Researcher: The target is a thermonuclease family protein from Alphaproteobacteria.

Target sequence: MVDGDTFWFRGEKIRIADIDTPELSPPRCEHERELGLAAEKRLLDILNSGPLSFKTTARDEDRFGRKLRIVYRERRSVGDILIAQGLARKWQGSRRSWCE

Starting antibody Fv: VH: EVQLVESGPALVKPTQTLTLTCSFSGFSSSLSDFSVSWIRQPPGKALEWLALINTVVGVTYITYSSSLKTRLTISKDTSKSQVVLTMTNMDPVDTATYYCARRDIETDLGAFGFDLWGRGTLVTVSS VL: QPVLTQPPSASGTPGQRVTISCSGSSSKFGNYYISWYQQVPGTAPKLLIYGNDERPSGVPDRFSGSKSATSASLAISGLQSEDEADYYCAALDDSSPLRWVFGGGTKLTVL

Predicted complex (target, then binder):
């Protein structure tokens, strides 16, 4: 487990492609730290609660070598679950502040 | 079963502050994760979402309607199983039935809709 | 804040299929999570569809939802007289901060 949008699966580092979660390395404020820890814990719970499936995106890896995947638990996007819980946002090309 | 009950004044004068309470009854476990919103409906008009308070993995997240955010405050008192909405500077156009509603965010399936609603409380703003 | 537009009314006869549309003013509508609510006059709304196309337990399968990049639809097949109600779509807008928006509502009349 790396953070709320990145995890290890079968030796590969997976980044959930369509979301952004609060940053933990380092967080820019206390609120970002709290949300980031909550996102990490919730992602772990979701990943351990049932079978996973993956959909590749047009780009297979990011510039850091992480595999870009839309991750599903059963038929529901894990990214969409985190967004609905207030722990993630849709990725829009750049990080937005969590410290407002 | 879990129930939500709204309480507050039926009549408020213009400029006064409205305080509404959403009380949970029949509630048992999982108090650490929940989402409650306030939603209002003027007579004969559409539903309007006002505010939410989420608690997920012990972390609280609050948001407000963009048009009303300067007038709204939402808070949670877990010891009383209550969520409180305060709305300042009331005006006759704020006359509405006020609902509290829950999303069951402990499950993936409940995260995307308001699955439990209170019966609503009518608040009239008049001199 | 985004606006969700619904037709103000819809109608059908028993046994028919009726659809109610919900469209958004935002180019980000394709990212929204749409839910649908039934409201019998004088009562609180009841959840029919969540997450664009999922039914909660206890909602008949003749209610269904669908979503495209620009619109969402609630479909009611096998229309019954008790389906006469107001119907609202709602969106979970993830533009930051996370917000909910309701459509203007559609009054469904069963002829």
């Amino acid at each position: 487990m790396v953070d709320g949008d990145t995890f290890w699966f079968r030796g590969e580092k997976i980044r959930i492609a369509d979301i952004d979660t609060p940053e933990l390395s380092p967080p820019r404020c206390e609120h970002e730290r709290e949300l980031g820890l909550a996102a990490e814990k919730r992602l772990l719970d979701i990943l351990n609660s049932g079978p996973l499936s993956f959909k590749t995106t047009a780009r297979d890896e990011d510039r850091f070598g992480r595999k870009l995947r839309i991750v599903y638990r059963e038929r529901r996007s894990v990214g969409d679950i985190l967004i609905a819980q207030g722990l993630a946002r849709k990725w829009q090309g750049s990080r937005r502040s969590w410290c407002e | 079963e879990v129930q939500l009950v709204e309480s507050g004044p039926a009549l408020v004068k213009p400029t006064q502050t409205l305080t509404l309470t959403c009380s949970f009854s029949g509630f048992s476990s999982s108090l650490s994760d929940f989402s409650v919103s306030w939603i209002r409906q003027p007579p004969g008009k559409a539903l309007e979402w006002l505010a939410l308070i989420n608690t997920v993995v012990g972390v609280t997240y609050i948001t407000y309607s963009s048009s009303l955010k300067t007038r709204l405050t939402i808070s949670k008192d877990t010891s009383k199983s209550q969520v409180v909405l305060t709305m300042t500077n009331m005006d006759p156009v704020d006359t509405a039935t006020y609902y509290c509603a829950r999303r069951d965010i402990e499950t993936d399936l409940g995260a995307f809709g308001f699955d439990l609603w209170g019966r609503g409380t009518l608040v009239t703003v008049s001199s | 804040q985004p606006v969700l537009t619904q037709p103000p009314s819809a109608s059908g006869t028993p046994g028919q299929r009726v659809t109610i549309s919900c469209s958004g003013s935002s180019s980000k509508f394709g990212n929204y999570y749409i839910s649908w609510y039934q409201q019998v006059p004088g009562t609180a709304p009841k959840l029919l569809i969540y997450g664009n196309d999922e039914r909660p337990s206890g909602v008949p399968d003749r209610f269904s939802g669908s979503k495209s990049a620009t619109s969402a639809s609630l479909a009611i097949s096998g229309l019954q007289s008790e389906d006469e109600a107001d119907y609202y779509c709602a969106a979970l807008d993830d533009s930051s901060p996370l917000r909910w928006v309701f459509g203007g509502g559609t009054k469904l009349t069963v002829l």

Modeller: All structures and binding changes here are computed predictions, not measurements.

Researcher: Numbering each chain sequentially, what does VL G51→Y do to the interaction with the target?

Modeller: It is predicted to tighten it greatly. Glycine at this CDR-L2 position only grazes target R76. Tyrosine lies against R76 and D80 and hydrogen-bonds to D80, although VH V59 loses touch with target L35. The ring probably fills vacant space while its hydroxyl finds a polar partner. This candidate becomes the reference, the design to beat.

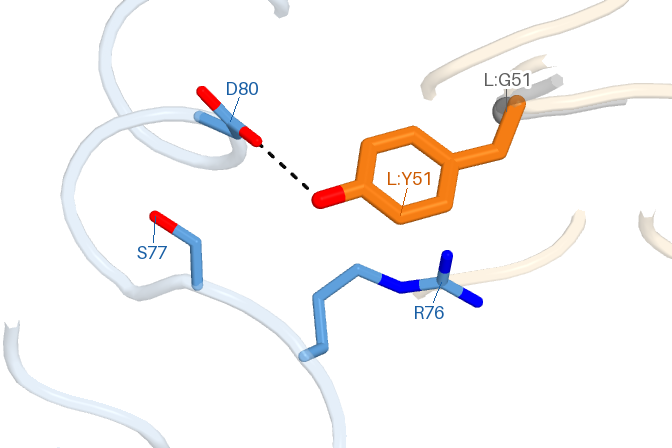
VL G51→Y beside target R76, S77 and D80, with the old side chain gray, the new one orange and target residues blue. The close-ups each come from a single predicted structure, whose polar contacts are dashed; the text goes by what most predictions agree on, which may be fewer bonds.

Researcher: Assume VH F112→N is introduced. Is binding predicted to drop?

Modeller: Yes, it is predicted to drop. This CDR-H3 phenylalanine rests against target R76, D80 and A84, whereas asparagine makes no lasting contact. VL Y51 also loses its hold on target D80. A small polar side chain apparently cannot stand in for the broad nonpolar ring, so F112 stays.

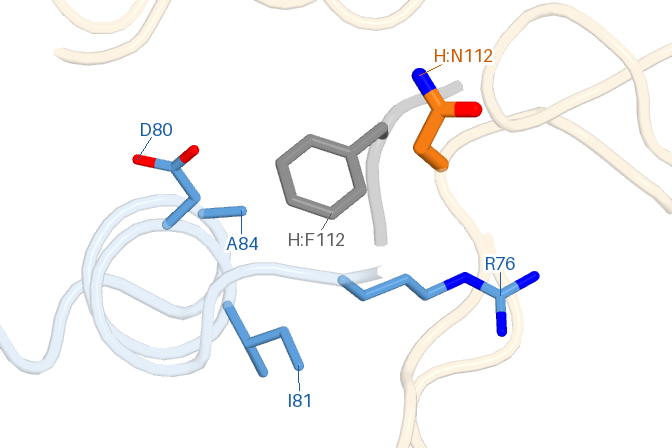
VH F112→N with target R76, D80, I81 and A84.

Researcher: If the binder carried VL Y51→L, would binding get stronger?

Modeller: No, it is expected to weaken. Leucine still touches target R76, but gives up both the packing and the hydrogen bond with D80. VH D108 also shifts its salt bridge from target R73 to R76. Greasy bulk seems to do only part of the tyrosine's job, and Y51 is kept.

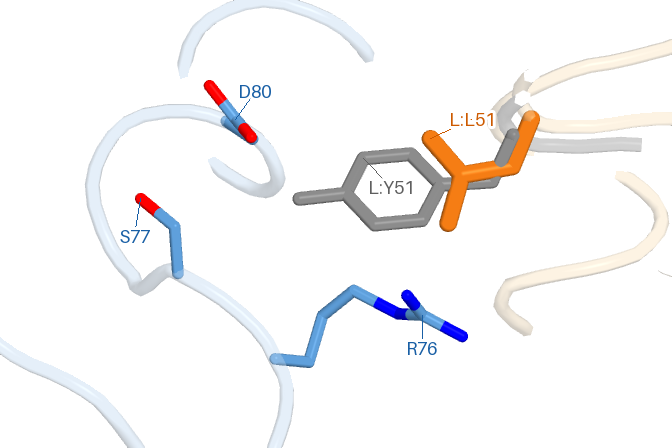
VL Y51→L with target R76, S77 and D80.

Researcher: Where does VH F112→Y stand relative to the reference?

Modeller: Far behind in predicted binding. The replacement adds just a hydroxyl to the ring that meets target R76, D80 and A84, yet the candidate cannot be placed reliably on the target. The site may accommodate that polar tip poorly, but there are no dependable contacts to show why.

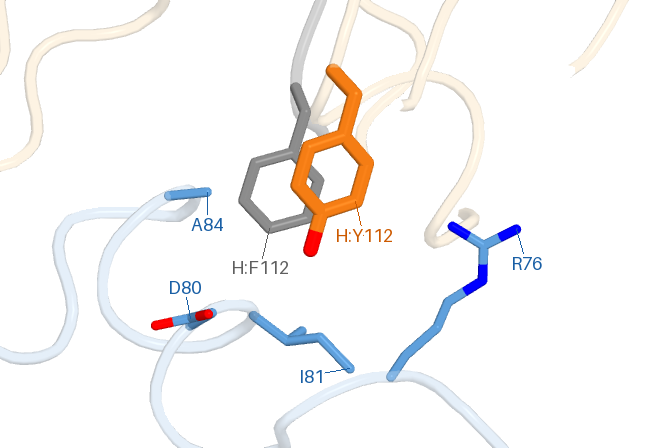
VH F112→Y with target R76, D80, I81 and A84.

Researcher: What do VH V57→D + VH Y61→H + VL Y51→D do to the interaction?

Modeller: They loosen it sharply in the prediction, and the binding pose becomes uncertain. In the reference, VH V57 in CDR-H2 leans on target A38, K41 and R42, while VH Y61 covers target Q85 and G86 and bonds to the G86 backbone. An aspartate at VL 51 could also repel target D80. Any of these might matter, and the blame cannot be divided.

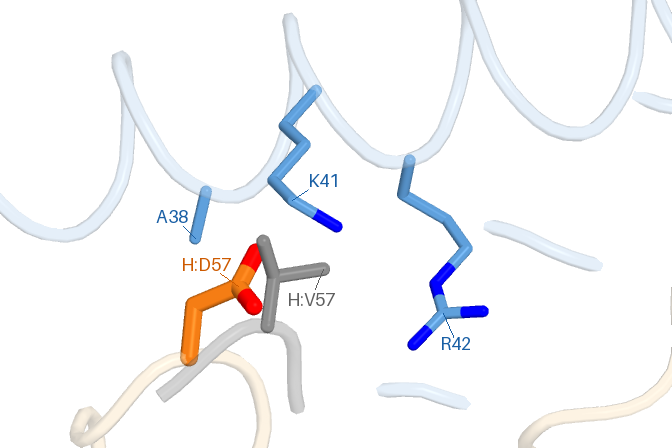
VH V57→D with target A38, K41 and R42.

Researcher: Suppose we make VH V59→G + VL Y33→N + VL D94→E. Does predicted binding fall?

Modeller: Yes, steeply, again without a trustworthy pose. The reference has VH V59 against target E34 and A38, VL Y33 bonded to target D80 and touching I83, and VL D94 against target K90. Removing the valine side chain and the tyrosine ring plausibly costs contact surface, but no replacement is isolated. The reference stands.

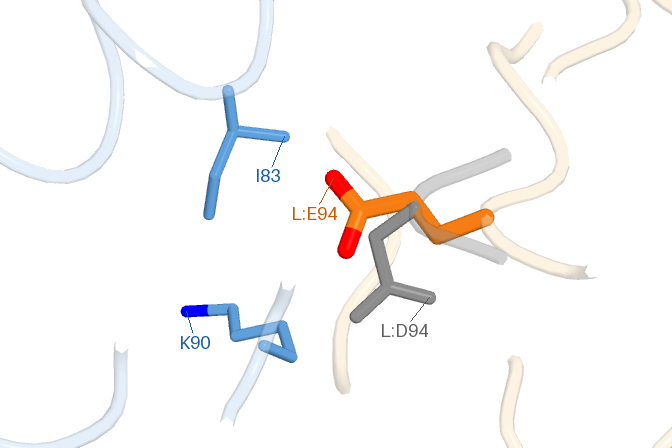
VL D94→E, laid onto the earlier design's pose, with target I83 and K90.

Researcher: Would VH F112→W + VL N31→Y + VL L92→A strengthen binding?

Modeller: No, predicted binding stays about the same. Tryptophan bonds to the backbone of target D80 and sits against I83 and A84, leaving R76. VL Y31 touches target K90 as the asparagine did, while VL A92 loses the leucine's contact with target A84. Gains and losses may cancel, so tryptophan looks tolerable in this company, but none of these is carried forward.

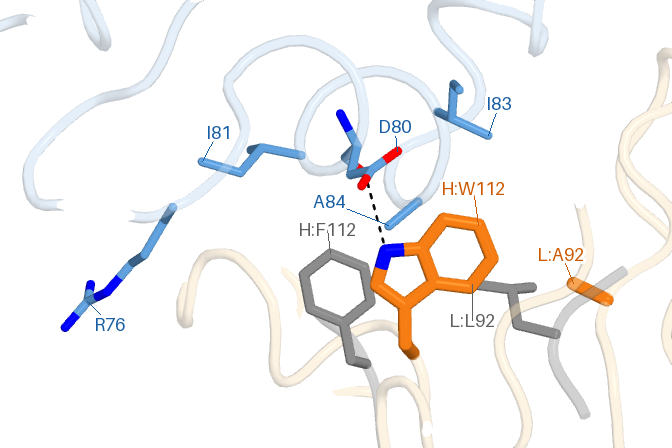
VH F112→W and VL L92→A with target R76, D80, I81, I83 and A84.

Researcher: How does VH D108→E compare with the reference?

Modeller: It comes out ahead in predicted binding. The CDR-H3 aspartate forms a salt bridge with target R73. Glutamate pairs with both R73 and R76 and also touches I81, probably because its extra methylene gives the same charge more reach. VL E54 loses its bridge to target R76, while VH A111 gains contact with target A84. This is the new reference.

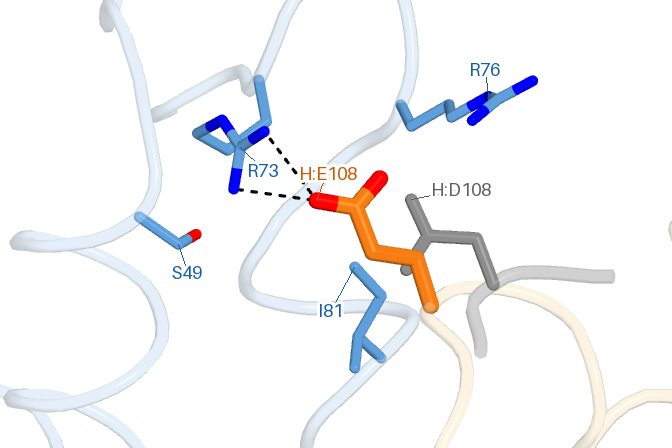
VH D108→E with target S49, R73, R76 and I81.

Researcher: What is the effect of VL L92→M + VL D94→T + VL L98→F on the interaction?

Modeller: They are predicted to loosen it. All lie in CDR-L3. Methionine keeps the contact with target A84, threonine trades target K90 for I83, and phenylalanine keeps target G86 but loses A84. Removing an acid near a lysine could hurt, as could a poorer fit for the rigid ring, but this candidate cannot separate them. The loop stays as it is.

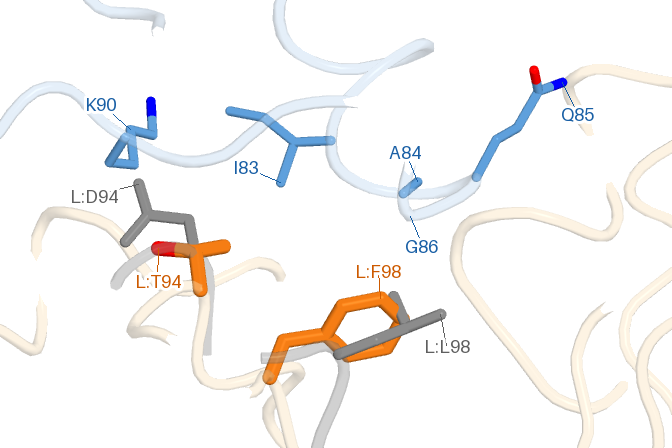
VL L98→F and VL D94→T with target I83, A84, Q85, G86 and K90.

Researcher: Assume VL E54→D. Is binding expected to drop?

Modeller: No, it is expected to stay level. The CDR-L2 glutamate only brushes target R76 in this reference, and aspartate forms a salt bridge with it. That brings no clear benefit, perhaps because charged groups give up favorable contact with water when they pair. The reference is unchanged.

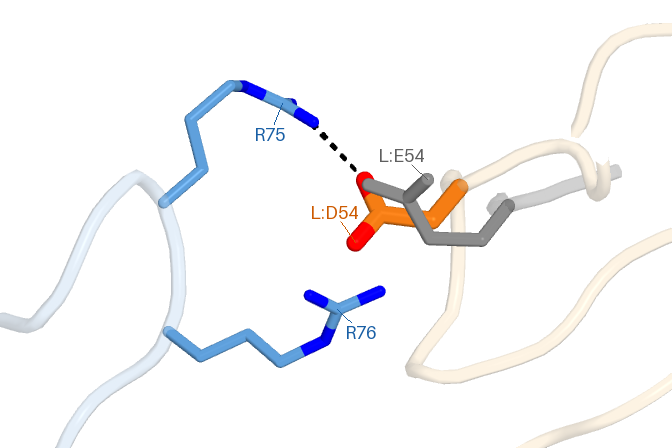
VL E54→D with target R75 and R76.

Researcher: With VH F112→V + VL Y33→R + VL S96→A, would binding get stronger?

Modeller: No, it is predicted to be much weaker. Valine scarcely reaches target A84 and loses the ring's contacts with D80 and I81. The CDR-L1 arginine forms a salt bridge with target D80, but also puts positive charge near K90. VL 96 is marginal with either side chain. Lost packing and repulsion are both plausible causes, and the candidate is set aside.

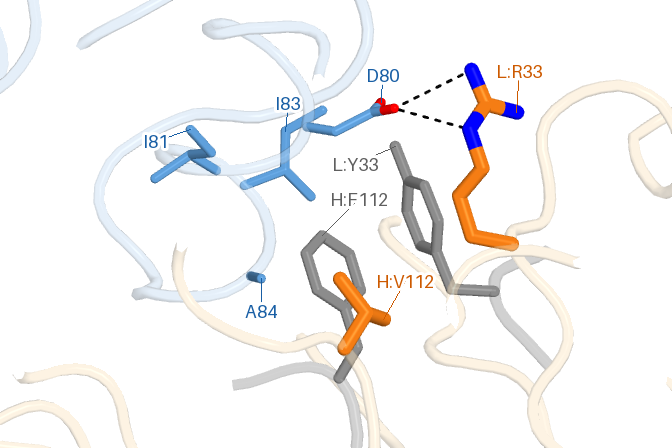
VL Y33→R and VH F112→V with target D80, I81, I83 and A84.

Researcher: Where does VH R103→T + VL Y50→E + VL E54→D stand against the reference?

Modeller: Ahead, according to the prediction. Threonine gives up the CDR-H3 arginine's hydrogen bond to the backbone of target A84. VL 50, a framework position, goes from no stable contact to a salt bridge with target R76, and VL D54 pairs with R76 too. VH Y61 gains bonds to the backbone of target Q85 and G86.

A more negative binder plausibly suits this arginine-rich patch. Since VL E54→D alone makes little difference, the other replacements probably contribute, but neither is isolated. The whole set enters the reference.

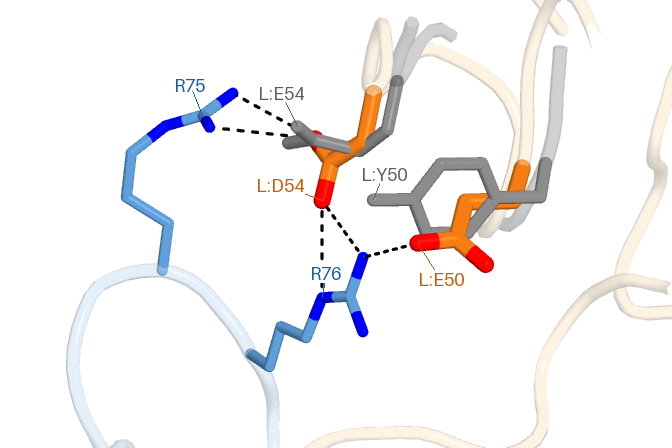
VL E54→D and VL Y50→E with target R75 and R76.

Researcher: What does VH G110→R do to the interaction?

Modeller: It loosens the predicted interaction. This CDR-H3 glycine lightly touches target R76 and Q85. Arginine brings its positive charge close to R76, and VH Y61 loses its backbone bonds to the target. Repulsion is a likely cause, and the loop may also need glycine's flexibility. G110 remains.

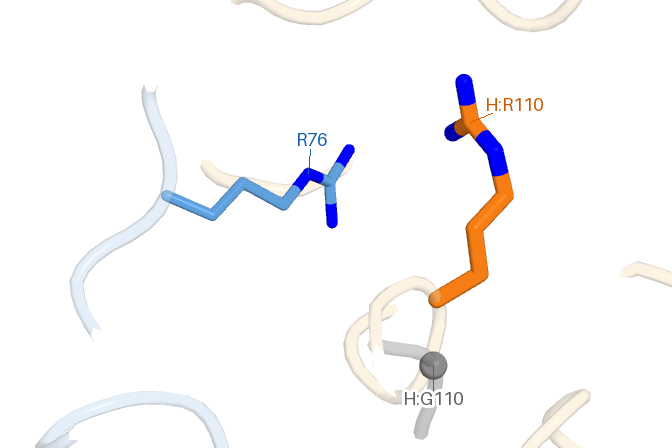
VH G110→R with target R76.

Researcher: Suppose VH F112→Y goes into the current reference. Is binding predicted to drop?

Modeller: Yes, the predicted drop is large. Tyrosine keeps contact with target R76, D80 and A84 and even bonds to the backbone of D80 and I81. However, it stops packing against I81, VH A111 leaves target A84, and VH Y61 loses its bond to target G86. Making room for the hydroxyl may unsettle the surrounding fit, so phenylalanine stays.

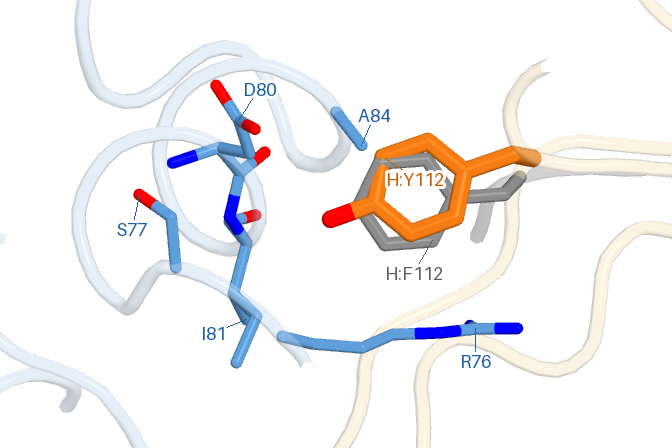
VH F112→Y with target R76, S77, D80, I81 and A84.

Researcher: Would binding be stronger with VH F112→R?

Modeller: No, it is computed to weaken greatly. Arginine retains only the contact with target A84, losing R76, D80 and I81, and forms no salt bridge with D80. A flexible, charged chain seems a poor substitute for a flat nonpolar face here. The reference holds.

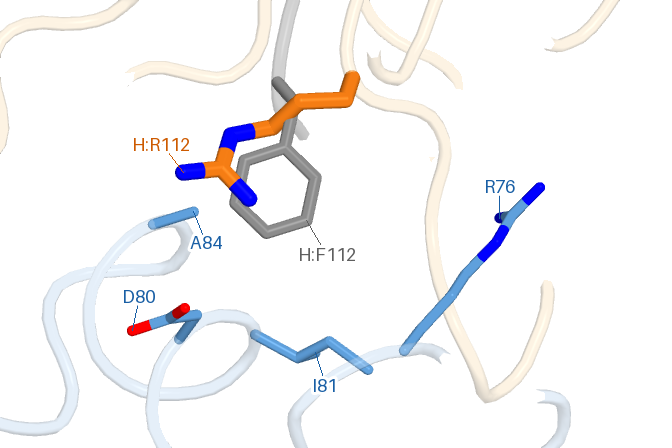
VH F112→R with target R76, D80, I81 and A84.

Researcher: Where does VH V56→S stand relative to the reference?

Modeller: Behind it in predicted binding. The CDR-H2 valine nestles against target Q85 and L87. Serine still touches L87 and bonds to the Q85 backbone, as VH N54 now does, but VH Y61 loses its bonds to target Q85 and G86. The new polar contacts apparently fail to repay those losses and the smaller nonpolar surface. V56 is retained.

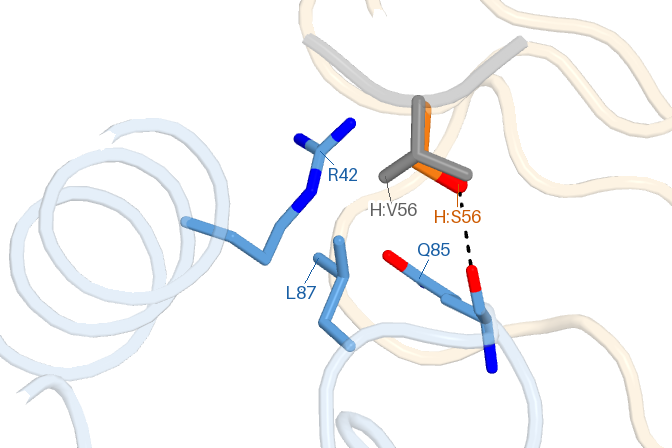
VH V56→S with target R42, Q85 and L87.

Researcher: What do VL E50→Y + VL Y51→G + VL D54→Q do to the interaction?

Modeller: They are predicted to loosen it severely. The salt bridges from VL 50 and 54 to target R76 disappear, along with the tyrosine's packing and its bonds to target D80 and the S77 backbone. The new residues only skim the target. This fits the earlier importance of VL Y51, though the individual shares are unknown. The reference stays.

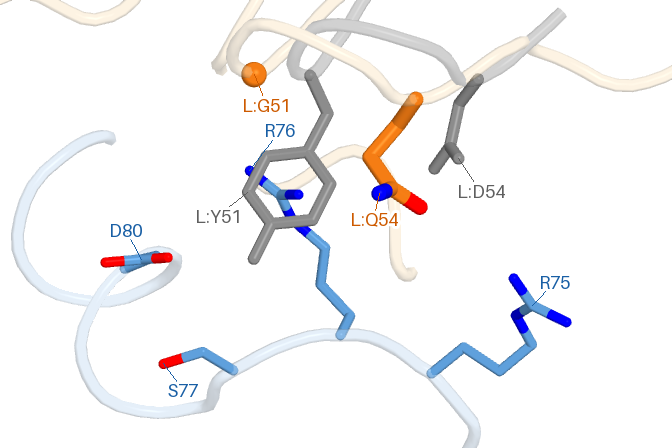
VL Y51→G and VL D54→Q with target R75, R76, S77 and D80.

Researcher: Which design is best overall?

Modeller: The one carrying VH R103→T + VH D108→E + VL Y50→E + VL G51→Y + VL E54→D. Its predicted binding is far better than the start's, and its modelled interface is confident.

Final sequences: VH: EVQLVESGPALVKPTQTLTLTCSFSGFSSSLSDFSVSWIRQPPGKALEWLALINTVVGVTYITYSSSLKTRLTISKDTSKSQVVLTMTNMDPVDTATYYCARTDIETELGAFGFDLWGRGTLVTVSS VL: QPVLTQPPSASGTPGQRVTISCSGSSSKFGNYYISWYQQVPGTAPKLLIEYNDDRPSGVPDRFSGSKSATSASLAISGLQSEDEADYYCAALDDSSPLRWVFGGGTKLTVL

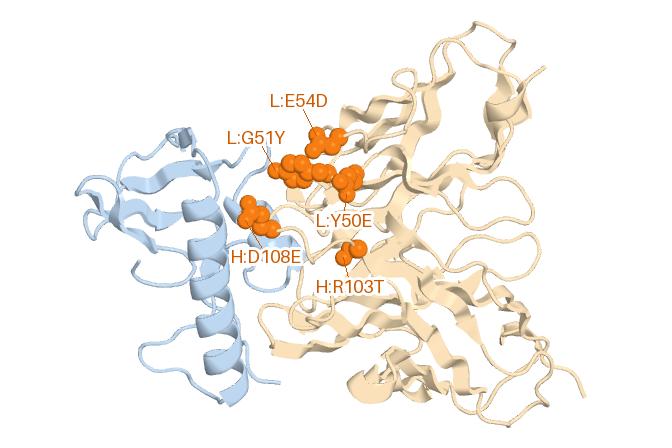
The final complex, with the target pale blue, the binder pale orange and side chains that differ from the start as orange spheres.

Researcher: What does this target want from a binder?

Modeller: The predictions favor aromatic side chains over target R76, D80, I81 and A84. VL 51 does best with tyrosine, which both packs and hydrogen-bonds. VH 112 favors phenylalanine, with tryptophan level only alongside other replacements.

They also favor acids near target R76, as with VL E50 and D54. Glutamate beats aspartate at VH 108, although its salt bridges are not evident in the final model. In CDR-H2, valine is preferred to serine at VH 56, beside target L87. VH V57, V59 and Y61 and VL Y33 and D94 supply further contacts and look worth keeping, though they change only in combinations.

Avoid extra positive charge near target R76, small or polar side chains at VH 112, including tyrosine, and giving up good packing for a hydrogen bond. A new polar contact does not by itself mean better predicted binding.